The starting design is a 122-residue nanobody set against a DUF424 domain-containing protein from Aeropyrum, with CDR3 lying across the target's strands and reaching a neighbouring helix. All structures and binding outcomes here are computed predictions, not measurements.

Target: MAMFYIRRVETPEGLVMVLVTDEDVMERAVYDEERGVRIIVSRSFYGGSLGTEADAIKTIEKADIIVLTGEKSVSIGVRMGLVNPDSVLEVKGIKQVQVFKFSY

Starting binder: QLQLVESGGGLVQPGGSLRLSCEASGFISRIILTGWYRQAPGKQRELVAFILNDGITRYADSVKGRFTISRDNAKNTVYLQMNSLRPEDTAIYYCATLVRDYAGSGPLPHYWGKGTPVTVSS

Predicted structure:
């Protein structure tokens, strides 16, 4: 059974941001110098309670903003119909996507 | 990289009006929303209003009907029109943006202006 780091943060706007992160990408840092992009998975920002996919889905359902990091976490968002595959950033095998559920 | 400059604050009588400006420069294409926030002495910072990149706006209940947030894309400026001002609106007003940033500040950081003071007194 895969486990995920799950963190809930309230923004200054009062929006609920949820971060769901694969265990195997926590504390990794990857750079694509040609594109000038990076994914740095710091525990201070992405760390949270470990939970199952079911826990992640429940938390995502209540969120306004969702940050999904890692293949398994992004896959959850895809199966929930929240992720446009063209919006997924991938750097050296690490995927990340940011999902905004408010109308826009 | 991204800079926000607030202006338009000052001293005004109750019932008066002010228009605050928040001019953005730098990496403005990554802005998701821009908001106005205020902090009165001894209180926590609170949301006043925000505007999404698509133009949808939201307001705190305390300012609905009195304040209007708007954006001028040609000037990269977000405005807060404040009408029917009350002494309770006295605060330092801050502009901030929620930004999509893939370059290393975390995925969705806020960038804050320095603030512009507003005093409403008789």
């Amino acid at each position: 059974m895969a486990m995920f780091y799950i963190r809930r943060v309230e923004t200054p706007e009062g929006l609920v941001m949820v971060l769901v992160t694969d265990e195997d990408v926590m504390e990794r840092a990857v750079y694509d110098e040609e594109r000038g992009v990076r994914i740095i998975v710091s525990r201070s920002f992405y760390g949270g309670s470990l939970g199952t996919e079911a826990d992640a889905i429940k938390t995502i359902e209540k969120a306004d903003i969702i940050v999904l990091t890692g293949e398994k976490s992004v896959s959850i968002g895809v199966r929930m119909g929240l992720v446009n595959p063209d919006s997924v950033l991938e750097v050296k095998g690490i995927k990340q996507v940011q999902v905004f559920k408010f109308s826009y | 990289q991204l800079q926000l400059v607030e202006s338009g604050g000052g001293l005004v009588q109750p019932g008066g009006s002010l228009r605050l400006s928040c001019e953005a420069s730098g990496f403005i294409s990554r802005i998701i929303l821009t908001g106005w926030y205020r902090q009165a002495p001894g209180k926590q910072r609170e949301l006043v209003a925000f505007i999404l990149n698509d133009g949808i706006t939201r307001y705190a209940d305390s300012v609905k009907g009195r304040f209007t947030i708007s954006r001028d894309n040609a000037k990269n400026t977000v405005y807060l029109q404040m009408n029917s001002l009350r002494p309770e609106d006295t605060a330092i007003y801050y502009c901030a943006t929620l930004v999509r940033d893939y370059a290393g500040s975390g995925p969705l950081p806020h960038y804050w202006g320095k603030g512009t003071p507003v005093t409403v007194s008789s």

Numbering runs sequentially along each chain and follows no antibody scheme. In CDR3, Y102 and A103 make backbone hydrogen bonds with target R38, P107 rests on target F45, Y46 and V67, and L108 covers target M17, Q98 and F100. Binder I32 and R100 also meet target F100, while binder L52 meets target F102. Target E13, in a loop, is surrounded by binder L33, Y37, L47, F50 and H110, with hydrogen bonds from the tyrosine and histidine.

Each variant is compared with the reference, the best design so far, beginning with this one.

## Variant 1: A103D+P107M

With A103D+P107M present, the binder's hold on the target is predicted to loosen. In CDR3, methionine keeps proline's contact with target F45 but gives up target Y46, V67 and a backbone hydrogen bond to Q98. The aspartate lies against target R38, yet binder positions 102 and 103 both lose their hydrogen bonds to it. A complementary charge apparently cannot cover these losses, though the edits are not tested separately. Neither is kept.

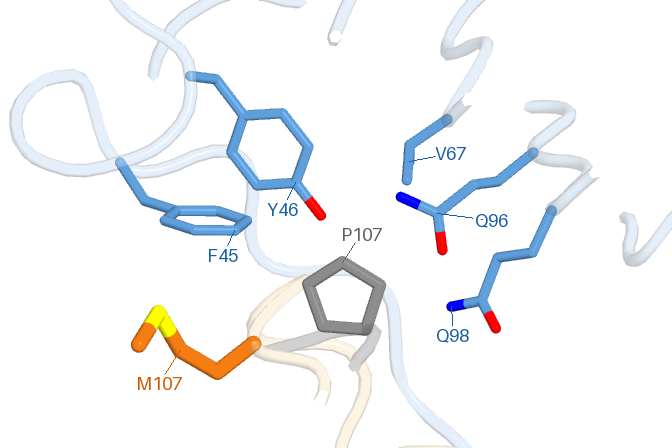
P107M, with the old side chain in gray, the new in orange, and target F45, Y46, V67, Q96 and Q98 in blue. Dashes in these pictures mark polar contacts in a single prediction; only those that persist from model to model count as bonds in the text.

## Variant 2: L33R+L52I

The L33R+L52I variant shows much poorer predicted binding and is dropped. In the reference, CDR1 L33 touches target E13 and CDR2 L52 touches target F102; the variant cannot be placed reliably. Arginine beside a glutamate sounds attractive, but it may crowd an already enclosed site, while isoleucine's branching may fit the target ring less well.

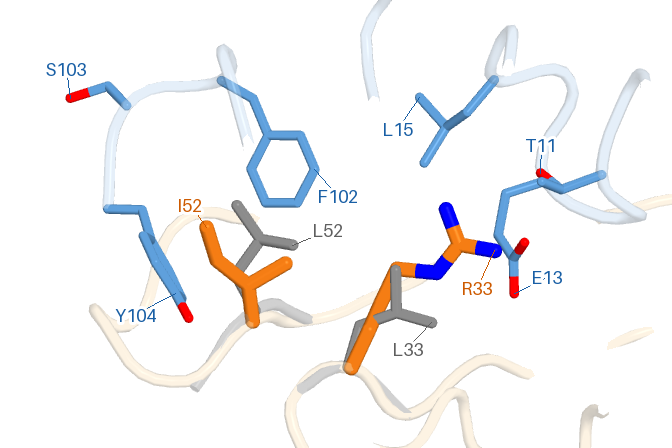
L33R+L52I laid onto the reference pose, near target E13, L15 and F102.

## Variant 3: D54F

D54F is classed as roughly neutral for predicted affinity. The CDR2 aspartate only grazes target S103, and phenylalanine finds no lasting partner. Nearby, binder F50 gains target L15 and binder I56 gains target Y104, but these contacts bring no clear benefit. The reference stands.

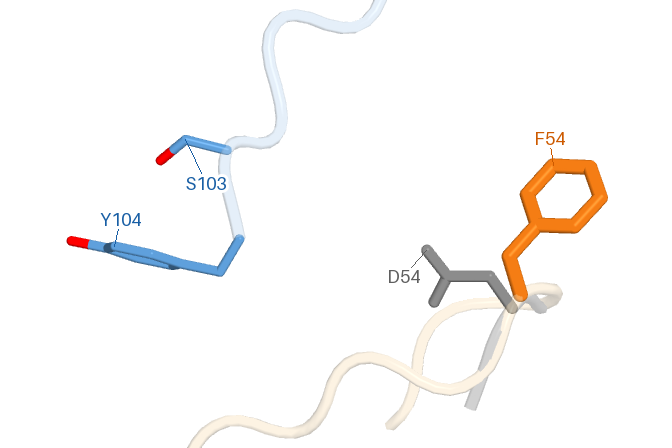
D54F beside target S103 and Y104.

## Variant 4: L52W

With L52W in place, the binder's hold is expected to tighten. Leucine reaches only target F102, whereas tryptophan spans target L15, F100 and F102. Its CDR2 neighbours F50, D54 and I56 also gain contacts, with target L15, F102 and Y104 respectively. A broad aromatic face probably covers this hydrophobic patch better. L52W enters the reference.

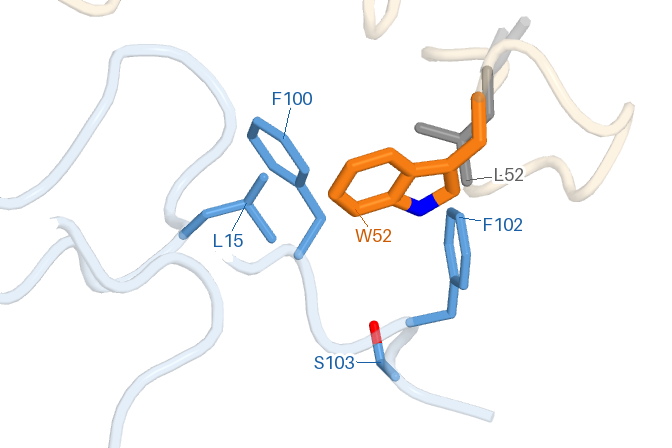
L52W with target L15, F100, F102 and S103.

## Variant 5: L108I

The L108I variant shows far weaker modelled binding. Leucine in CDR3 sits against target M17, Q98 and F100, and with isoleucine no dependable pose emerges. Moving the branch toward the backbone may disturb the loop in this particular background, but the contacts do not explain so large a loss. Leucine stays.

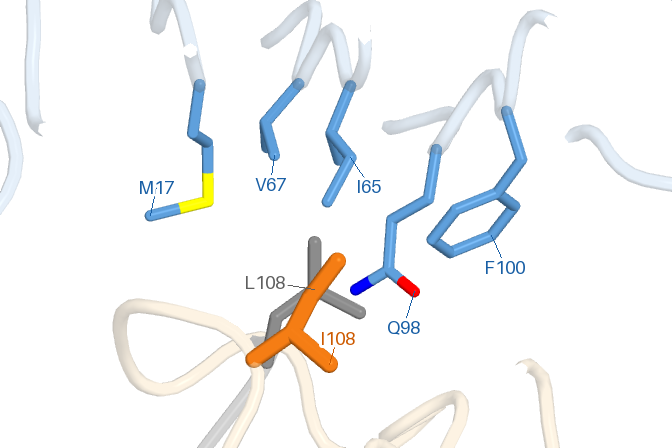
L108I among target M17, I65, V67, Q98 and F100.

## Variant 6: R58T+Y102W

R58T+Y102W is predicted to be strongly affinity-reducing. In the reference, CDR2 R58 hydrogen-bonds to target S103, while CDR3 Y102 pairs its backbone with target R38 and leans on target L89 and Q98. The variant has no convincing placement. Threonine may be too short or tryptophan too bulky, and both are discarded.

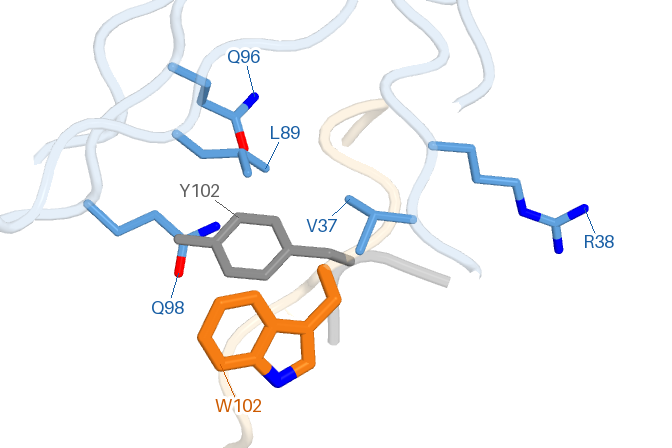
Y102W laid onto the reference pose, near target V37, R38, L89 and Q98.

## Variant 7: W52F+L98M

Given W52F+L98M, the modelled grip tightens. In CDR3, L98 hardly reaches target I65, but methionine settles against both I65 and T11 on the target's strands. The smaller ring at binder position 52 retains only target F102. Binder D54 loses that same partner, and binder R100 draws back from target Q98 and F100. Methionine's flexible reach plausibly outweighs these losses, although the gain belongs to the pair. Both edits carry forward.

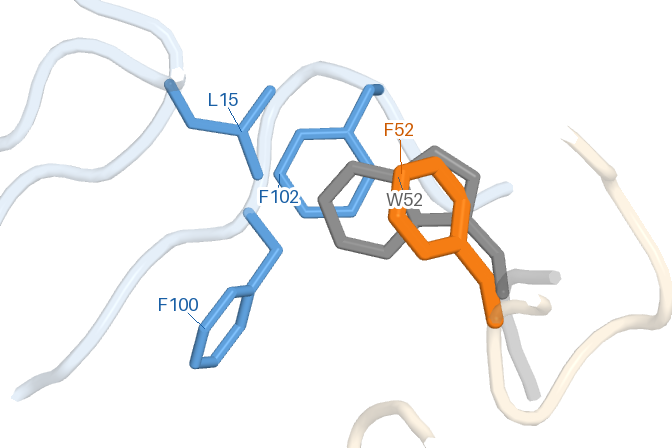
W52F with target L15, F100 and F102.

## Variant 8: D54N+M98D

The D54N+M98D variant shows a steep fall in predicted binding and is set aside. Binder D54 only skims target S103 and Y104, whereas M98 lies against target T11 and I65. No reliable pose survives the edits. The likelier cause is M98D, which offers a short, charged side chain to a hydrophobic isoleucine.

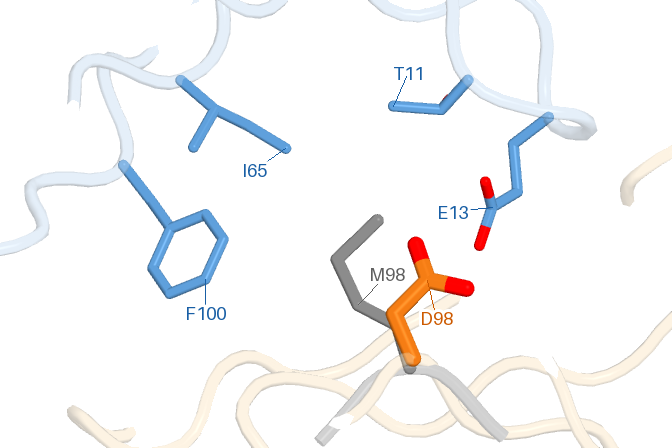
M98D near target T11, E13, I65 and F100.

## Variant 9: M98N+G106P

M98N+G106P comes out as sharply reducing computed affinity. Both edits fall in CDR3, and the complex becomes uncertain. Asparagine lacks methionine's nonpolar reach toward target T11 and I65. Proline restricts the backbone where glycine brushes target F45, so either edit could be responsible. The reference is unchanged.

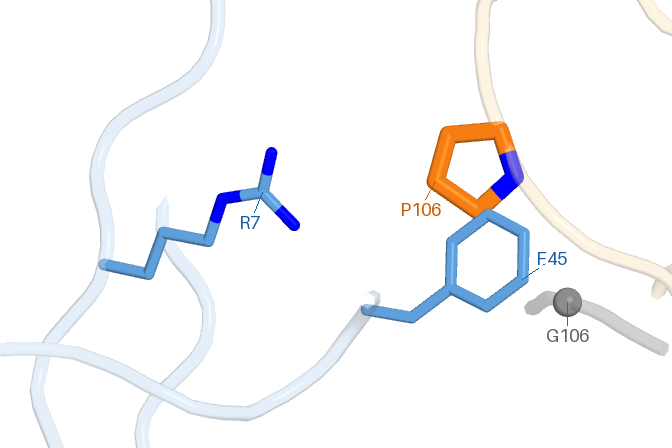
G106P laid onto the reference pose, beside target R7 and F45.

## Variant 10: I32L+F50N

With I32L+F50N, the hold is predicted to slacken greatly. Leucine in CDR1 preserves the contact with target F100, but asparagine in CDR2 scarcely reaches target E13, which the phenylalanine ring covers in the reference. Binder Y37 also loses its packing against that glutamate, and binder Y102 leaves target Q98. This suggests an opened enclosure around target E13, without clearing I32L. Neither edit is retained.

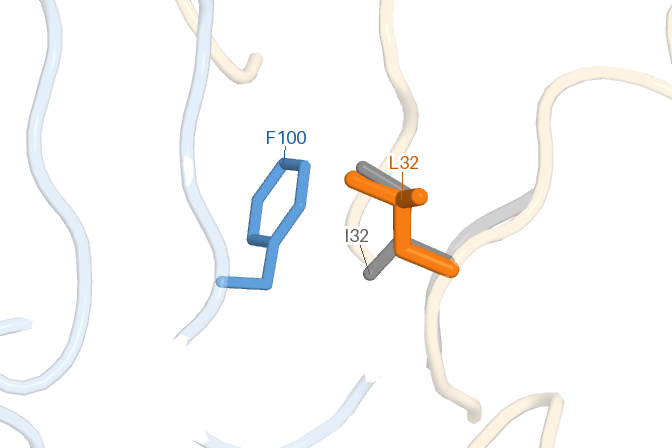
I32L against target F100.

## Variant 11: G104Y

The G104Y variant shows much worse computed binding. The CDR3 glycine makes only glancing contact with target I40, while tyrosine meets target Q96 and Q98 and forms a backbone hydrogen bond with target Y46. Binder L108 even gains target I65. However, binder Y102 loses target L89 and Q98, and binder P107 loses target Y46. The new ring seems to displace more valuable contacts, so glycine stays.

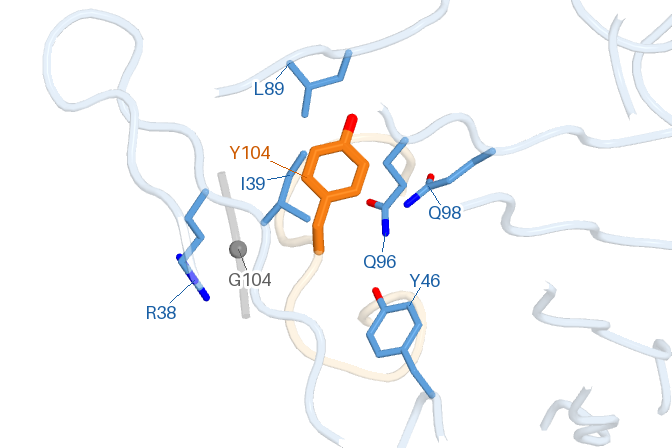
G104Y with the old binder laid onto the new pose, near target Y46, L89, Q96 and Q98.

## Variant 12: R30D+R100L

R30D+R100L counts as a large loss of predicted affinity and is rejected. In the reference, CDR1 R30 is marginally in touch with target V37, as CDR3 R100 is with target Q98 and F100. The variant docks differently, with D30 in a salt bridge to target R38 and L100 on target F45 and V67. Each pairing is chemically sensible, but the new arrangement appears to be a poorer fit overall.

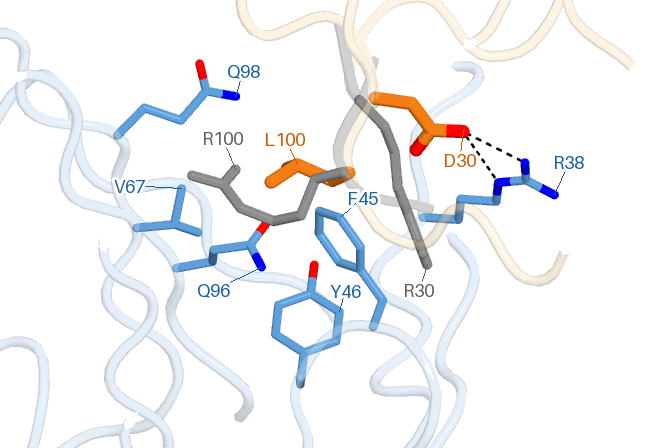
R30D+R100L with the old binder laid onto the new pose, near target R38, F45 and V67.

## Variant 13: L33V+F52H

Once L33V+F52H is introduced, the expected hold weakens severely. The reference sets binder L33 against target E13 and binder F52 against target F102, and the variant finds no trustworthy orientation. Valine shortens the CDR1 side chain, while histidine puts a more polar CDR2 ring by a hydrophobic patch. Either could matter, and neither is kept.

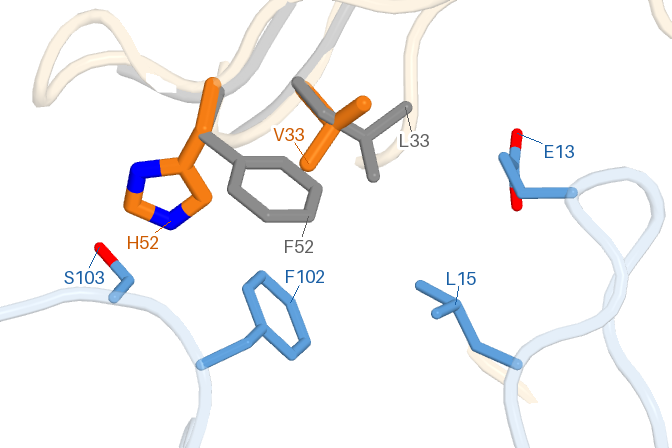
L33V+F52H laid onto the reference pose, near target E13, L15 and F102.

## Variant 14: N53Y+L108W

The N53Y+L108W variant shows far poorer binding in the prediction. CDR2 N53 has no consistent partner, but CDR3 L108 fits against target M17, Q98 and F100. Tryptophan may be too large for that space, although without a credible pose or separate edits this remains a guess. The reference stands.

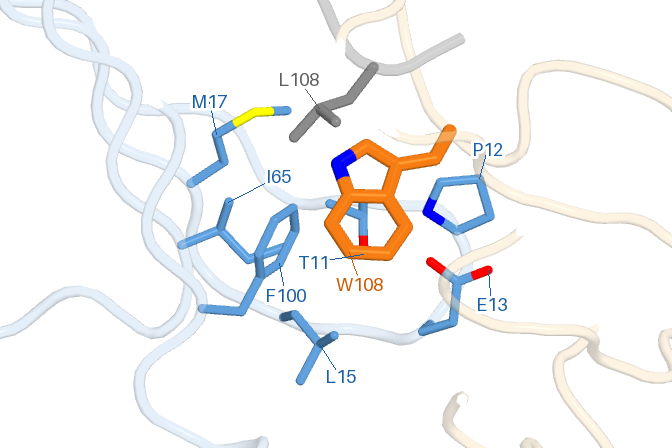
L108W laid onto the reference pose, near target T11, L15, M17, I65 and F100.

## Variant 15: D54N+G106E

D54N+G106E is classed as enhancing predicted affinity. In CDR3, glutamate lies against target F45, which glycine only brushes, probably using the nonpolar stem of its side chain. Binder Y102 gives up target Q98 but recovers target V37 and the backbone hydrogen bond with target R38. In CDR2, N54 stays at the fringe of target F102, S103 and Y104.

The contacts point toward G106E without isolating it. That D54N is tolerated here also strengthens the case against M98D in variant 8. D54N+G106E joins the reference.

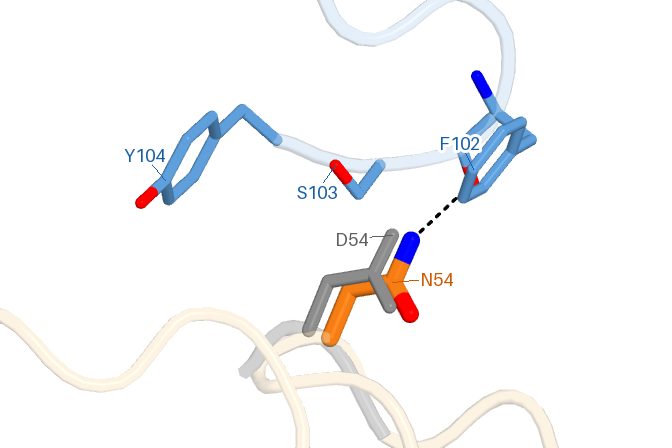
D54N beside target F102, S103 and Y104.

## Variant 16: L108I

With L108I in the current reference, the predicted hold stays about the same. Both side chains contact target Q98 and F100, and leucine is retained. The same edit is very costly in variant 5, where the reference leucine also touches target M17. Perhaps the intervening edits seat CDR3 so that the exact branching matters less; the effect evidently depends on the background.

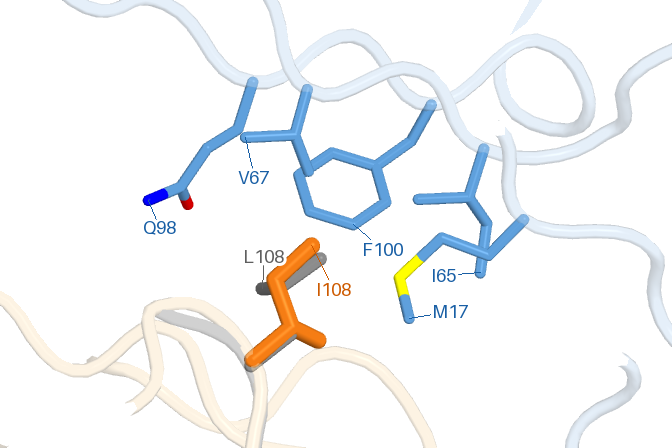
L108I with target M17, I65, V67, Q98 and F100.

## Variant 17: R100Y+E106S

R100Y+E106S is predicted to be affinity-reducing. In CDR3, arginine hydrogen-bonds to target Q98 and lies along target Q98 and F100, whereas tyrosine keeps only the packing against the glutamine. Serine largely lets go of target F45. Both edits thin the interface and may share the cost, and neither is adopted.

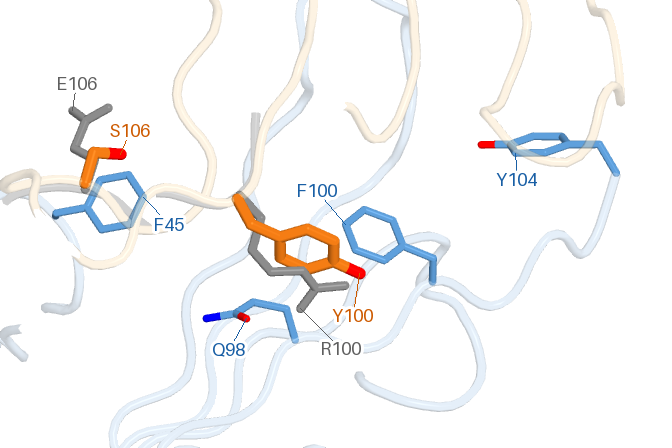
R100Y+E106S with target F45, Q98, F100 and Y104.

## The final design and what the target favors

The best design is variant 15, which differs from the start by L52F+D54N+L98M+G106E. It is predicted to bind far better than the starting nanobody, with a confidently modelled interface.

Final binder: QLQLVESGGGLVQPGGSLRLSCEASGFISRIILTGWYRQAPGKQRELVAFIFNNGITRYADSVKGRFTISRDNAKNTVYLQMNSLRPEDTAIYYCATMVRDYAGSEPLPHYWGKGTPVTVSS

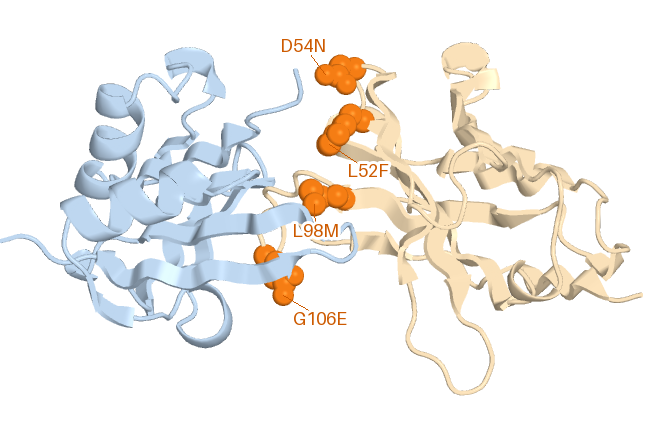
The final complex, with the target in pale blue, the binder in pale orange and the side chains changed from the start as orange spheres.

The predictions favor a binder that encloses target E13, with hydrogen bonds from binder Y37 and H110 and nonpolar walls from L33, L47 and F50. On the neighbouring hydrophobic surface, they favor phenylalanine or tryptophan at binder position 52 against target L15 and F102, an aliphatic residue at 32 against target F100, and a flexible nonpolar chain such as methionine at 98 against target T11 and I65.

Further along CDR3, they favor R100 against target Q98 and F100, and Y102 and A103 keeping their backbone hydrogen bonds with target R38. Binder position 106 appears to benefit from a side chain long enough to reach target F45, with P107 beside it on target F45, Y46 and V67. Leucine is the safest choice at binder 108, where isoleucine is tolerated in only one of the backgrounds tried.

The predictions argue against a bulky ring at binder 104. On the less direct evidence of paired edits, they also discourage short polar residues at 50 or 98, tryptophan at 102 or 108, and replacing L33 or P107. New contacts are not expected to help if they come at the price of unseating CDR3.